The target is an Hsp20/alpha crystallin family protein from Halobacteria.

Target sequence: MPSATHTTTQFPTRAVHDRSTGRLTVVVDALPAPVDDITVTASSTRVYLRIEQEDTTFERVVSPPVRLEEFTDDREAVYNNGVLTVTVGTERRYGH

Starting nanobody, numbered sequentially along the chain: QVQLQESGGGLVQAGGSLRLTCALSERSSKLYEEGWFRQPPGKEREFVASLSWKDGETHYTDSVKGRFTISRDNAENTLYLQMNSLKTEDTAVYYCAAKFINYEGRRIYIRYWGQGTQVTVSS

The two are predicted to dock like this:
């Protein structure tokens, strides 16, 4: 049964890793957050998301989905129609 | 809802002029760059012009240099593209774009796209 209540304080988030392209895509329904309230950062080991609201903070950390892989500098975020889409490349990190 | 709204496209003869307008619905201290891209028929979207928010520097793809001018009206929060001496090769859907810096140098820009406005240049 669908709930009669709908939580509007959550920012639904999903992540999809496409192994054929080596890209991780994180999609966040961030409405109604203005861009000034959104922080997105990435390093070789994580993607960090923060959305500030008046009295709450939404945070999410995403690690590379495959063991021994790292995030690359191939990074992009698009925020249209209340949807934040973050795309980050992945690659396997071995010595040499 | 759309946060960037383009207007001013249309049909024009070669050698003519058009002025494209893009209204930005948000003001932000994080705005880094604004610009115009275009997608010619059957081709990928390509860069046309950009305007840096911090220092006002402009950049243009080679094929439009001297013919197109990007500018903005800060009071109206509006970006313009003045397109002069139009050629049939300028026919495309033109997209406004805005790029917001994510502070502390972590190298993810947050980008917004407009819906596009059609420009058709007839010979």
């Amino acid at each position: 049964m669908p709930s009669a209540t709908h939580t509007t304080t959550q920012f639904p988030t999903r992540a999809v890793h496409d192994r054929s392209t080596g890209r991780l895509t994180v999609v966040v329904d961030a409405l109604p957050a203005p861009v000034d309230d959104i922080t997105v950062t990435a390093s070789s080991t994580r993607v960090y998301l923060r959305i500030e609201q008046e009295d709450t903070t939404f945070e999410r950390v995403v690690s590379p989905p495959v063991r021994l892989e790292e995030f690359t500098d191939d990074r992009e975020a698009v925020y249209n129609n209340g949807v934040l889409t973050v795309t980050v490349g992945t690659e396997r990190r071995y010595g040499h | 809802q759309v946060q960037l709204q383009e207007s001013g496209g249309g049909l024009v003869q070669a050698g003519g002029s058009l002025r494209l307008t893009c209204a930005l619905s948000e003001r932000s201290s994080k705005l880094y760059e604004e610009g115009w891209f275009r997608q010619p028929p059957g081709k990928e979207r390509e860069f046309v012009a950009s305007l840096s928010w911090k220092d006002g520097e402009t950049h243009y793809t080679d094929s439009v240099k001297g013919r197109f001018t990007i500018s903005r009206d800060n009071a109206e929060n509006t970006l313009y593209l003045q397109m002069n001496s139009l050629k049939t090769e300028d026919t495309a859907v033109y997209y406004c774009a805005a790029k917001f810096i994510n502070y502390e140098g972590r190298r993810i820009y947050i980008r917004y796209w407009g819906q596009g406005t059609q420009v058709t240049v007839s010979s």

Every structure and effect described here came from computational prediction, and binding was never measured.

## Mutant 1: S28N and R107Q

Pairing S28N in the binder's CDR1 with R107Q in CDR3 was predicted to be harmless, but no improvement on the starting design. One edit replaced a hydroxyl with a larger amide, and the other removed a positive charge. Neither nanobody was placed reliably on the target, so there were no contacts to compare. The starting sequence remained the best design so far.

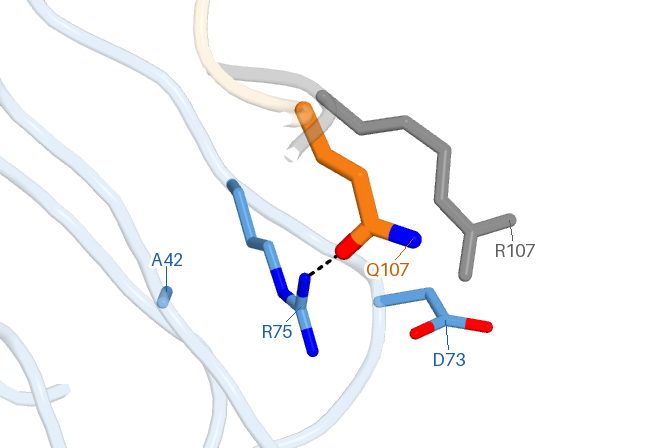
R107Q near target Ala42, Asp73 and Arg75, with the old side chain in gray, the new one in orange and target residues in blue. Each close-up shows one of several predicted models, with close polar atoms joined by dashes; only those that persist from model to model count as bonds in the text.

## Mutant 2: I110F

The CDR3 edit I110F was predicted to destabilize the complex. It kept the position hydrophobic but put a flat, bulky ring in place of a branched aliphatic chain. The binding geometry was uncertain before and after, so a poorer fit of the ring could only be a guess. Ile110 stayed.

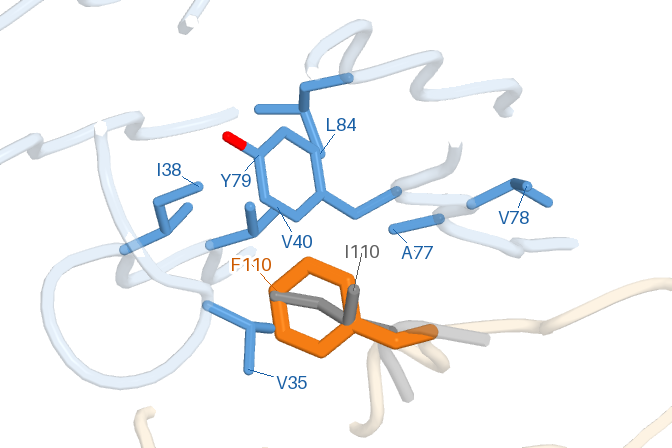
I110F with target residues including Val35, Ile38, Val40 and Tyr79.

## Mutant 3: I110V

Shortening the same binder residue with I110V was predicted to be harmful. Valine keeps isoleucine's beta branch and has one carbon fewer. Again no dependable arrangement emerged, but with both a larger and a smaller residue faring worse, size or shape seemed to matter here.

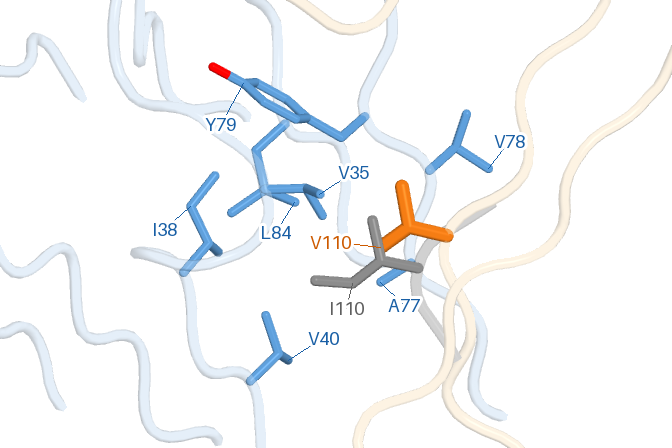
I110V with target Val35, Ile38, Val40, Tyr79 and Leu84.

## Mutant 4: I108F and I110V

Together, the CDR3 edits I108F and I110V were predicted to destabilize the complex. No contacts could be assigned with confidence. Since I110V had already been unfavorable alone, this said little about Phe108, except that its extra bulk did not rescue the design. Both edits were dropped.

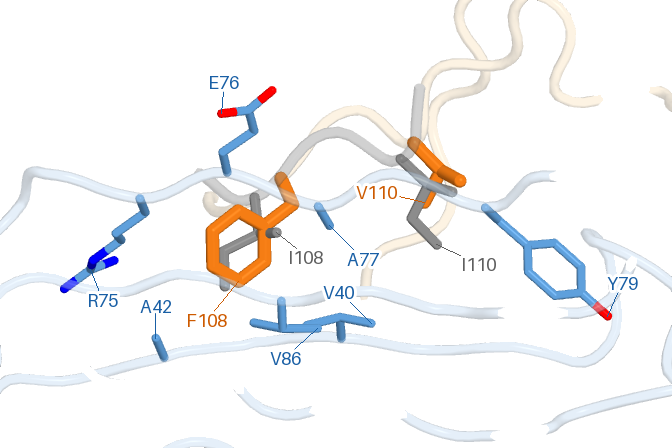
I108F and I110V with target residues including Val40, Ala42, Arg75, Ala77 and Tyr79.

## Mutant 5: I110M

I110M was predicted to be harmful relative to the starting design. Methionine is close to isoleucine in volume but unbranched and more flexible. The nanobody's position remained unresolved, though the substitutions at binder position 110 suggested that hydrophobicity alone was not enough and that isoleucine's particular shape counted.

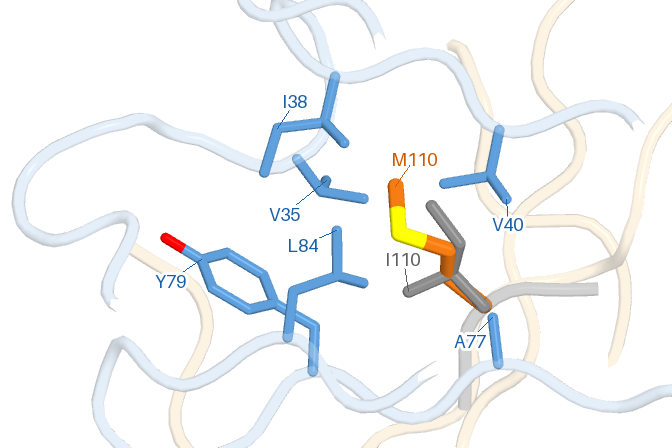
I110M with target Val35, Ile38, Val40, Ala77, Tyr79 and Leu84.

## Mutant 6: R111D

Reversing a CDR3 charge with R111D was predicted to destabilize the complex, and the binder kept Arg111. Aspartate is short, acidic and a poor strand former, and any of these properties might have mattered. With no trustworthy model of either complex, contacts offered no explanation.

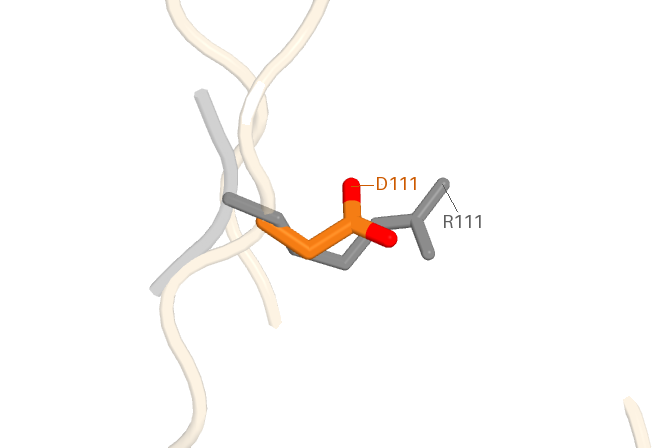
R111D, with the old binder laid onto the new pose and no target residue close enough to be drawn.

## Mutant 7: I108L and I110L

The prediction for I108L combined with I110L was harmful. Leucine has the same atoms as isoleucine but branches one carbon farther from the backbone, which changes its packing and makes it less inclined to form a strand. The docking was still uncertain and the two edits could not be separated, so the starting sequence remained the best design so far.

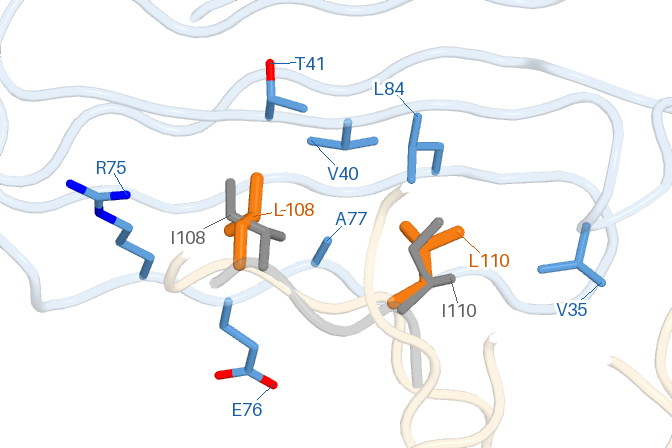
I108L and I110L with target residues including Val35, Val40, Arg75, Ala77 and Leu84.

## Mutant 8: R106G

Removing a CDR3 side chain with R106G was predicted to stabilize the complex. Where the Arg106 design had no well-defined position, this one settled onto the target, with binder Gly106 hydrogen bonding backbone to backbone with target Ala42.

Glycine can adopt conformations that other residues find costly, and it may have let the loop lie against the target's strand. Losing a long, positive side chain in the vicinity of target Arg75 could also have helped. This became the best design so far.

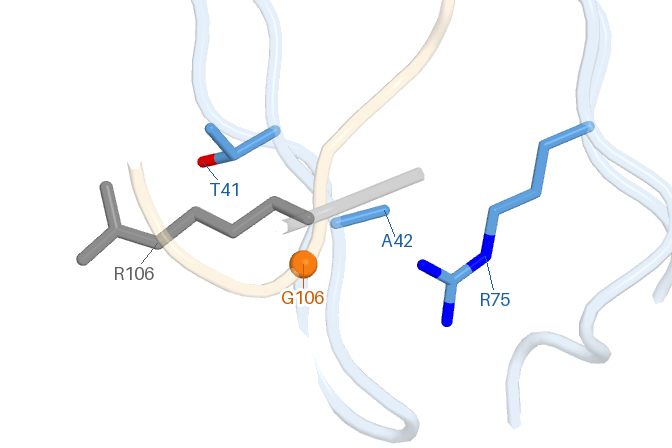
R106G with target Thr41, Ala42 and Arg75.

## Mutant 9: S28N and I108L

On the Gly106 background, S28N with I108L was predicted to destabilize the complex severely. Binder Ser28 had hydrogen bonded to target Asp36, while binder Ile108 had rested against two target strands, Val40 to Ala42 and Arg75 to Ala77. After the edits, the nanobody could no longer be placed reliably.

Asparagine may have been too long to reproduce serine's bond, or leucine may have fitted poorly between the strands. S28N had seemed harmless in mutant 1, but there had been no defined interface to lose then. Neither edit was kept.

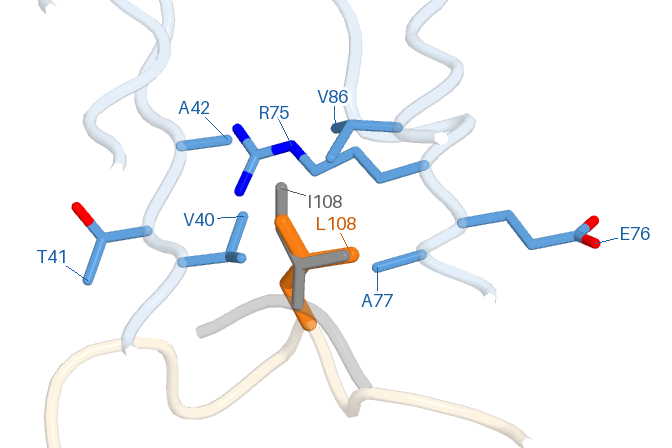
I108L with target Val40, Thr41, Ala42, Arg75, Glu76 and Ala77.

## Mutant 10: S28N and N102Y

Combining S28N with the CDR3 edit N102Y was predicted to be very harmful. Besides the bond from binder Ser28 to target Asp36, the best design so far had binder Asn102 just grazing target Thr39 and Val40. The mutant had no dependable binding mode.

A tyrosine ring might have crowded that strand. The S28N shared with mutant 9 was also a suspect, but it was never tested alone, so the cause stayed open.

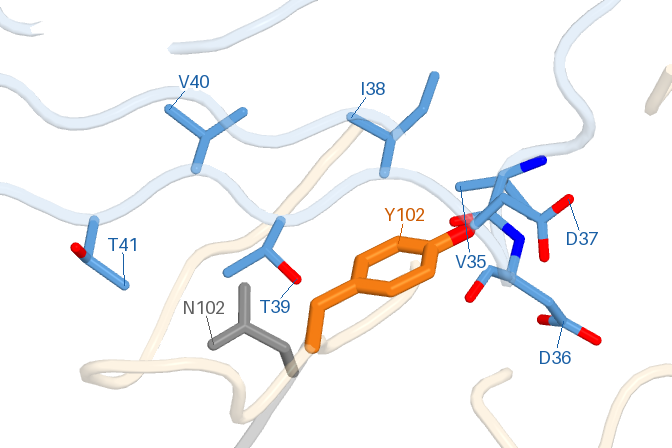
N102Y, with the mutant laid onto the earlier design's pose, near target residues including Ile38, Thr39 and Val40.

## Mutant 11: R111Y

By itself, R111Y was predicted to destabilize the complex greatly. Binder Arg111 had paired its backbone with those of target Ala77 and Tyr79, and with tyrosine the whole arrangement became uncertain.

Tyrosine could in principle make the same backbone bonds, so the contacts did not explain the loss. As aspartate had also been unfavorable, arginine's charge or its long, flexible chain may have mattered, perhaps near target Glu76. Arg111 was retained.

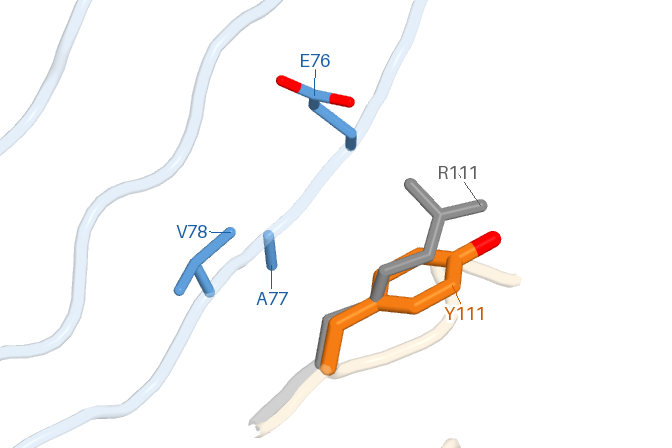
R111Y with target Glu76, Ala77 and Val78.

## Mutant 12: R107Y and I108V

The neighboring CDR3 edits R107Y and I108V were jointly predicted to be helpful. Binder Arg107 had only brushed target Arg75, and Tyr107 made similarly slight contact with target Val40 and Thr41. Binder Val108 gave up isoleucine's packing against target Ala42 and Ala77, kept that against Val40, Thr41, Arg75 and Glu76, and gained backbone hydrogen bonding with Val40.

A smaller beta-branched residue may have let the backbones approach more closely, and removing arginine may have eased repulsion from target Arg75. Neither edit could be credited alone, and both entered the best design so far.

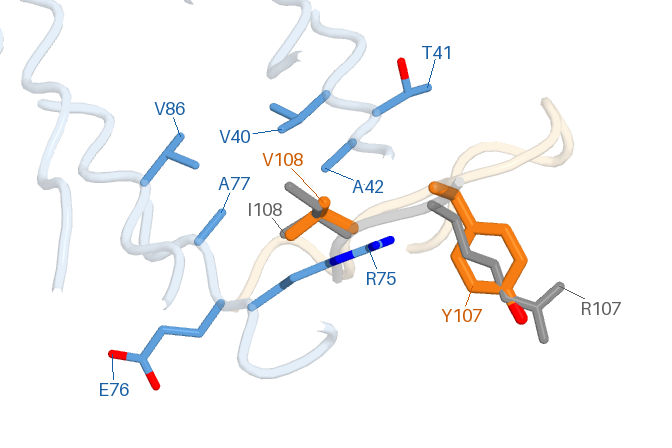
I108V and R107Y with target residues including Val40, Thr41, Arg75 and Glu76.

## Mutant 13: Y107S

Y107S was predicted to stabilize the complex further. Like the tyrosine before it, binder Ser107 hardly touched target Val40 and Thr41, and the differences appeared elsewhere. Binder Asn102 gained a hydrogen bond to the backbone of target Ile38, and binder Glu104 came to rest on target Thr39, while binder Lys30 lost its bond to the backbone of target Asp36.

The ring was evidently dispensable, and a small residue may have let CDR3 sit more snugly along the strand. Ser107 was carried forward with Gly106 and Val108.

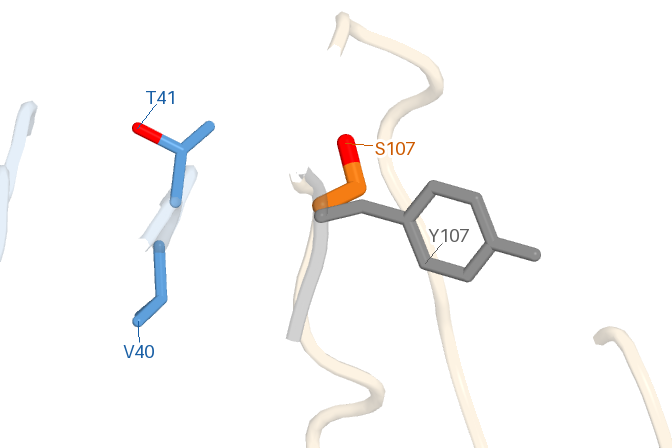
Y107S with target Val40 and Thr41.

## Mutant 14: K30R

In CDR1, K30R was predicted to be harmless, with no net gain. Binder Lys30 had lain against target Asp36. Arginine kept that contact, and with its additional donors it hydrogen bonded to the backbone of target Val35, Asp36 and Ile38.

However, binder Asn102 lost its bond to target Ile38, and binder Glu104 no longer packed against target Thr39. The gains in CDR1 seemed to be offset by these losses in CDR3, and Lys30 stayed.

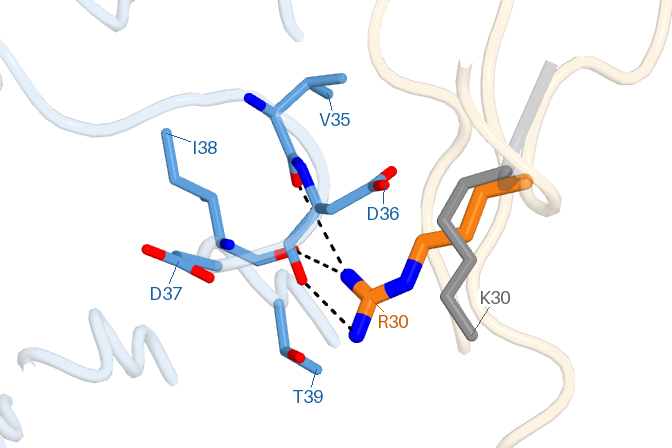
K30R with target residues including Val35, Asp36 and Ile38.

## Mutant 15: N102T

The CDR3 edit N102T was predicted to be harmful. Binder Asn102 had bonded to the backbone of target Ile38 and leaned on Thr39, whereas the shorter threonine bonded to the backbone of target Val40.

The loop's contacts shifted with it. Binder Tyr103 now packed against target Thr39 and Thr41, and binder Ser107 bonded to the backbone of target Ala42. In exchange, binder Glu104 lost both its contact with target Thr39 and its salt bridge to target Arg50, and binder Gly106 lost its backbone pairing with target Ala42. Asparagine probably held the loop in a better register, and it was kept.

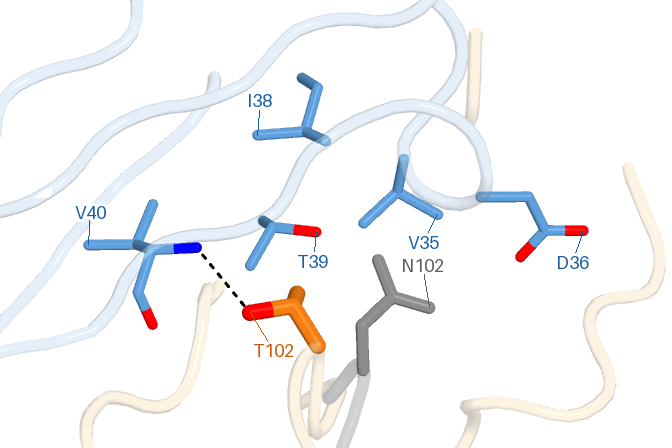
N102T with target residues including Ile38, Thr39 and Val40.

## Mutant 16: S52R

S52R, in the binder's CDR2, was predicted to be neutral. Neither serine nor arginine made any lasting contact with the target, which probably explained why the added bulk and charge mattered so little. The edit was not adopted.

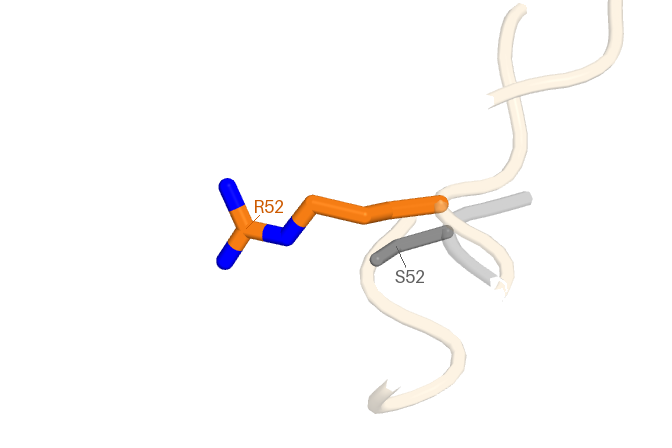
S52R, with no target residue close enough to be drawn.

## The final design and what the target wants

The best design overall was mutant 13, which carried R106G, R107S and I108V. Its complex was predicted to be far more stable than that of the starting design, although the modelled interface was only moderately certain.

Final sequence: QVQLQESGGGLVQAGGSLRLTCALSERSSKLYEEGWFRQPPGKEREFVASLSWKDGETHYTDSVKGRFTISRDNAENTLYLQMNSLKTEDTAVYYCAAKFINYEGGSVYIRYWGQGTQVTVSS

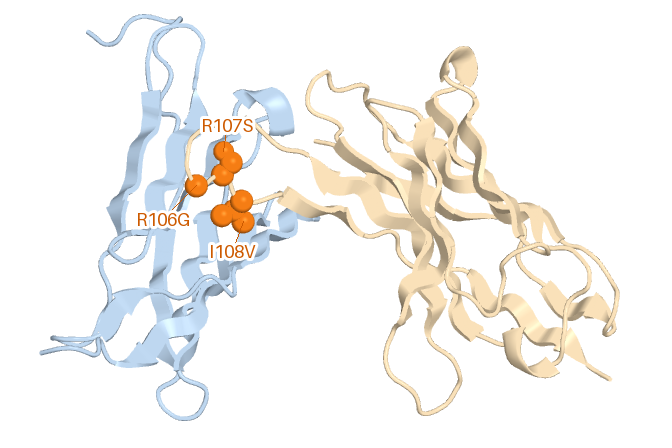
The whole final complex, with the target in pale blue, the binder in pale orange and the side chains that differ from the start as orange spheres.

The predictions favored a CDR3 that paired with two target strands through its backbone: binder Gly106 with target Ala42, binder Val108 with target Val40, and binder Arg111 with target Ala77 and Tyr79. Glycine at binder position 106, a small residue at 107 and a compact beta-branched one at 108 suited that arrangement, although valine was never tested alone.

The hydrophobic contacts centered on target Val35, Ile38, Val40 and Tyr79. Binder Ile110 covered the first three, and no replacement matched it, though all were tried before the nanobody had a defined position. Binder Phe100 and Tyr112 also rested on target Val35, and Tyr112 and framework Gln1 on target Tyr79.

Among the polar contacts, the predictions favored an amide at binder position 102 reaching the backbone of target Ile38, in a loop that placed acidic Glu104 against target Arg50. Binder Ser28 and Lys30 met target Asp36, while framework Gln1 and Trp113 hydrogen bonded to target Gly82 and Asn80, respectively.

The predictions argued against replacing binder Ile110, putting aspartate or tyrosine at 111, or shortening Asn102 to threonine. Once the interface had formed, S28N also warranted caution, as did its partners I108L and N102Y. Arginine at binder position 30 or 52 brought no predicted benefit, and extra hydrogen bonds seemed worth little when CDR3 lost contacts in return.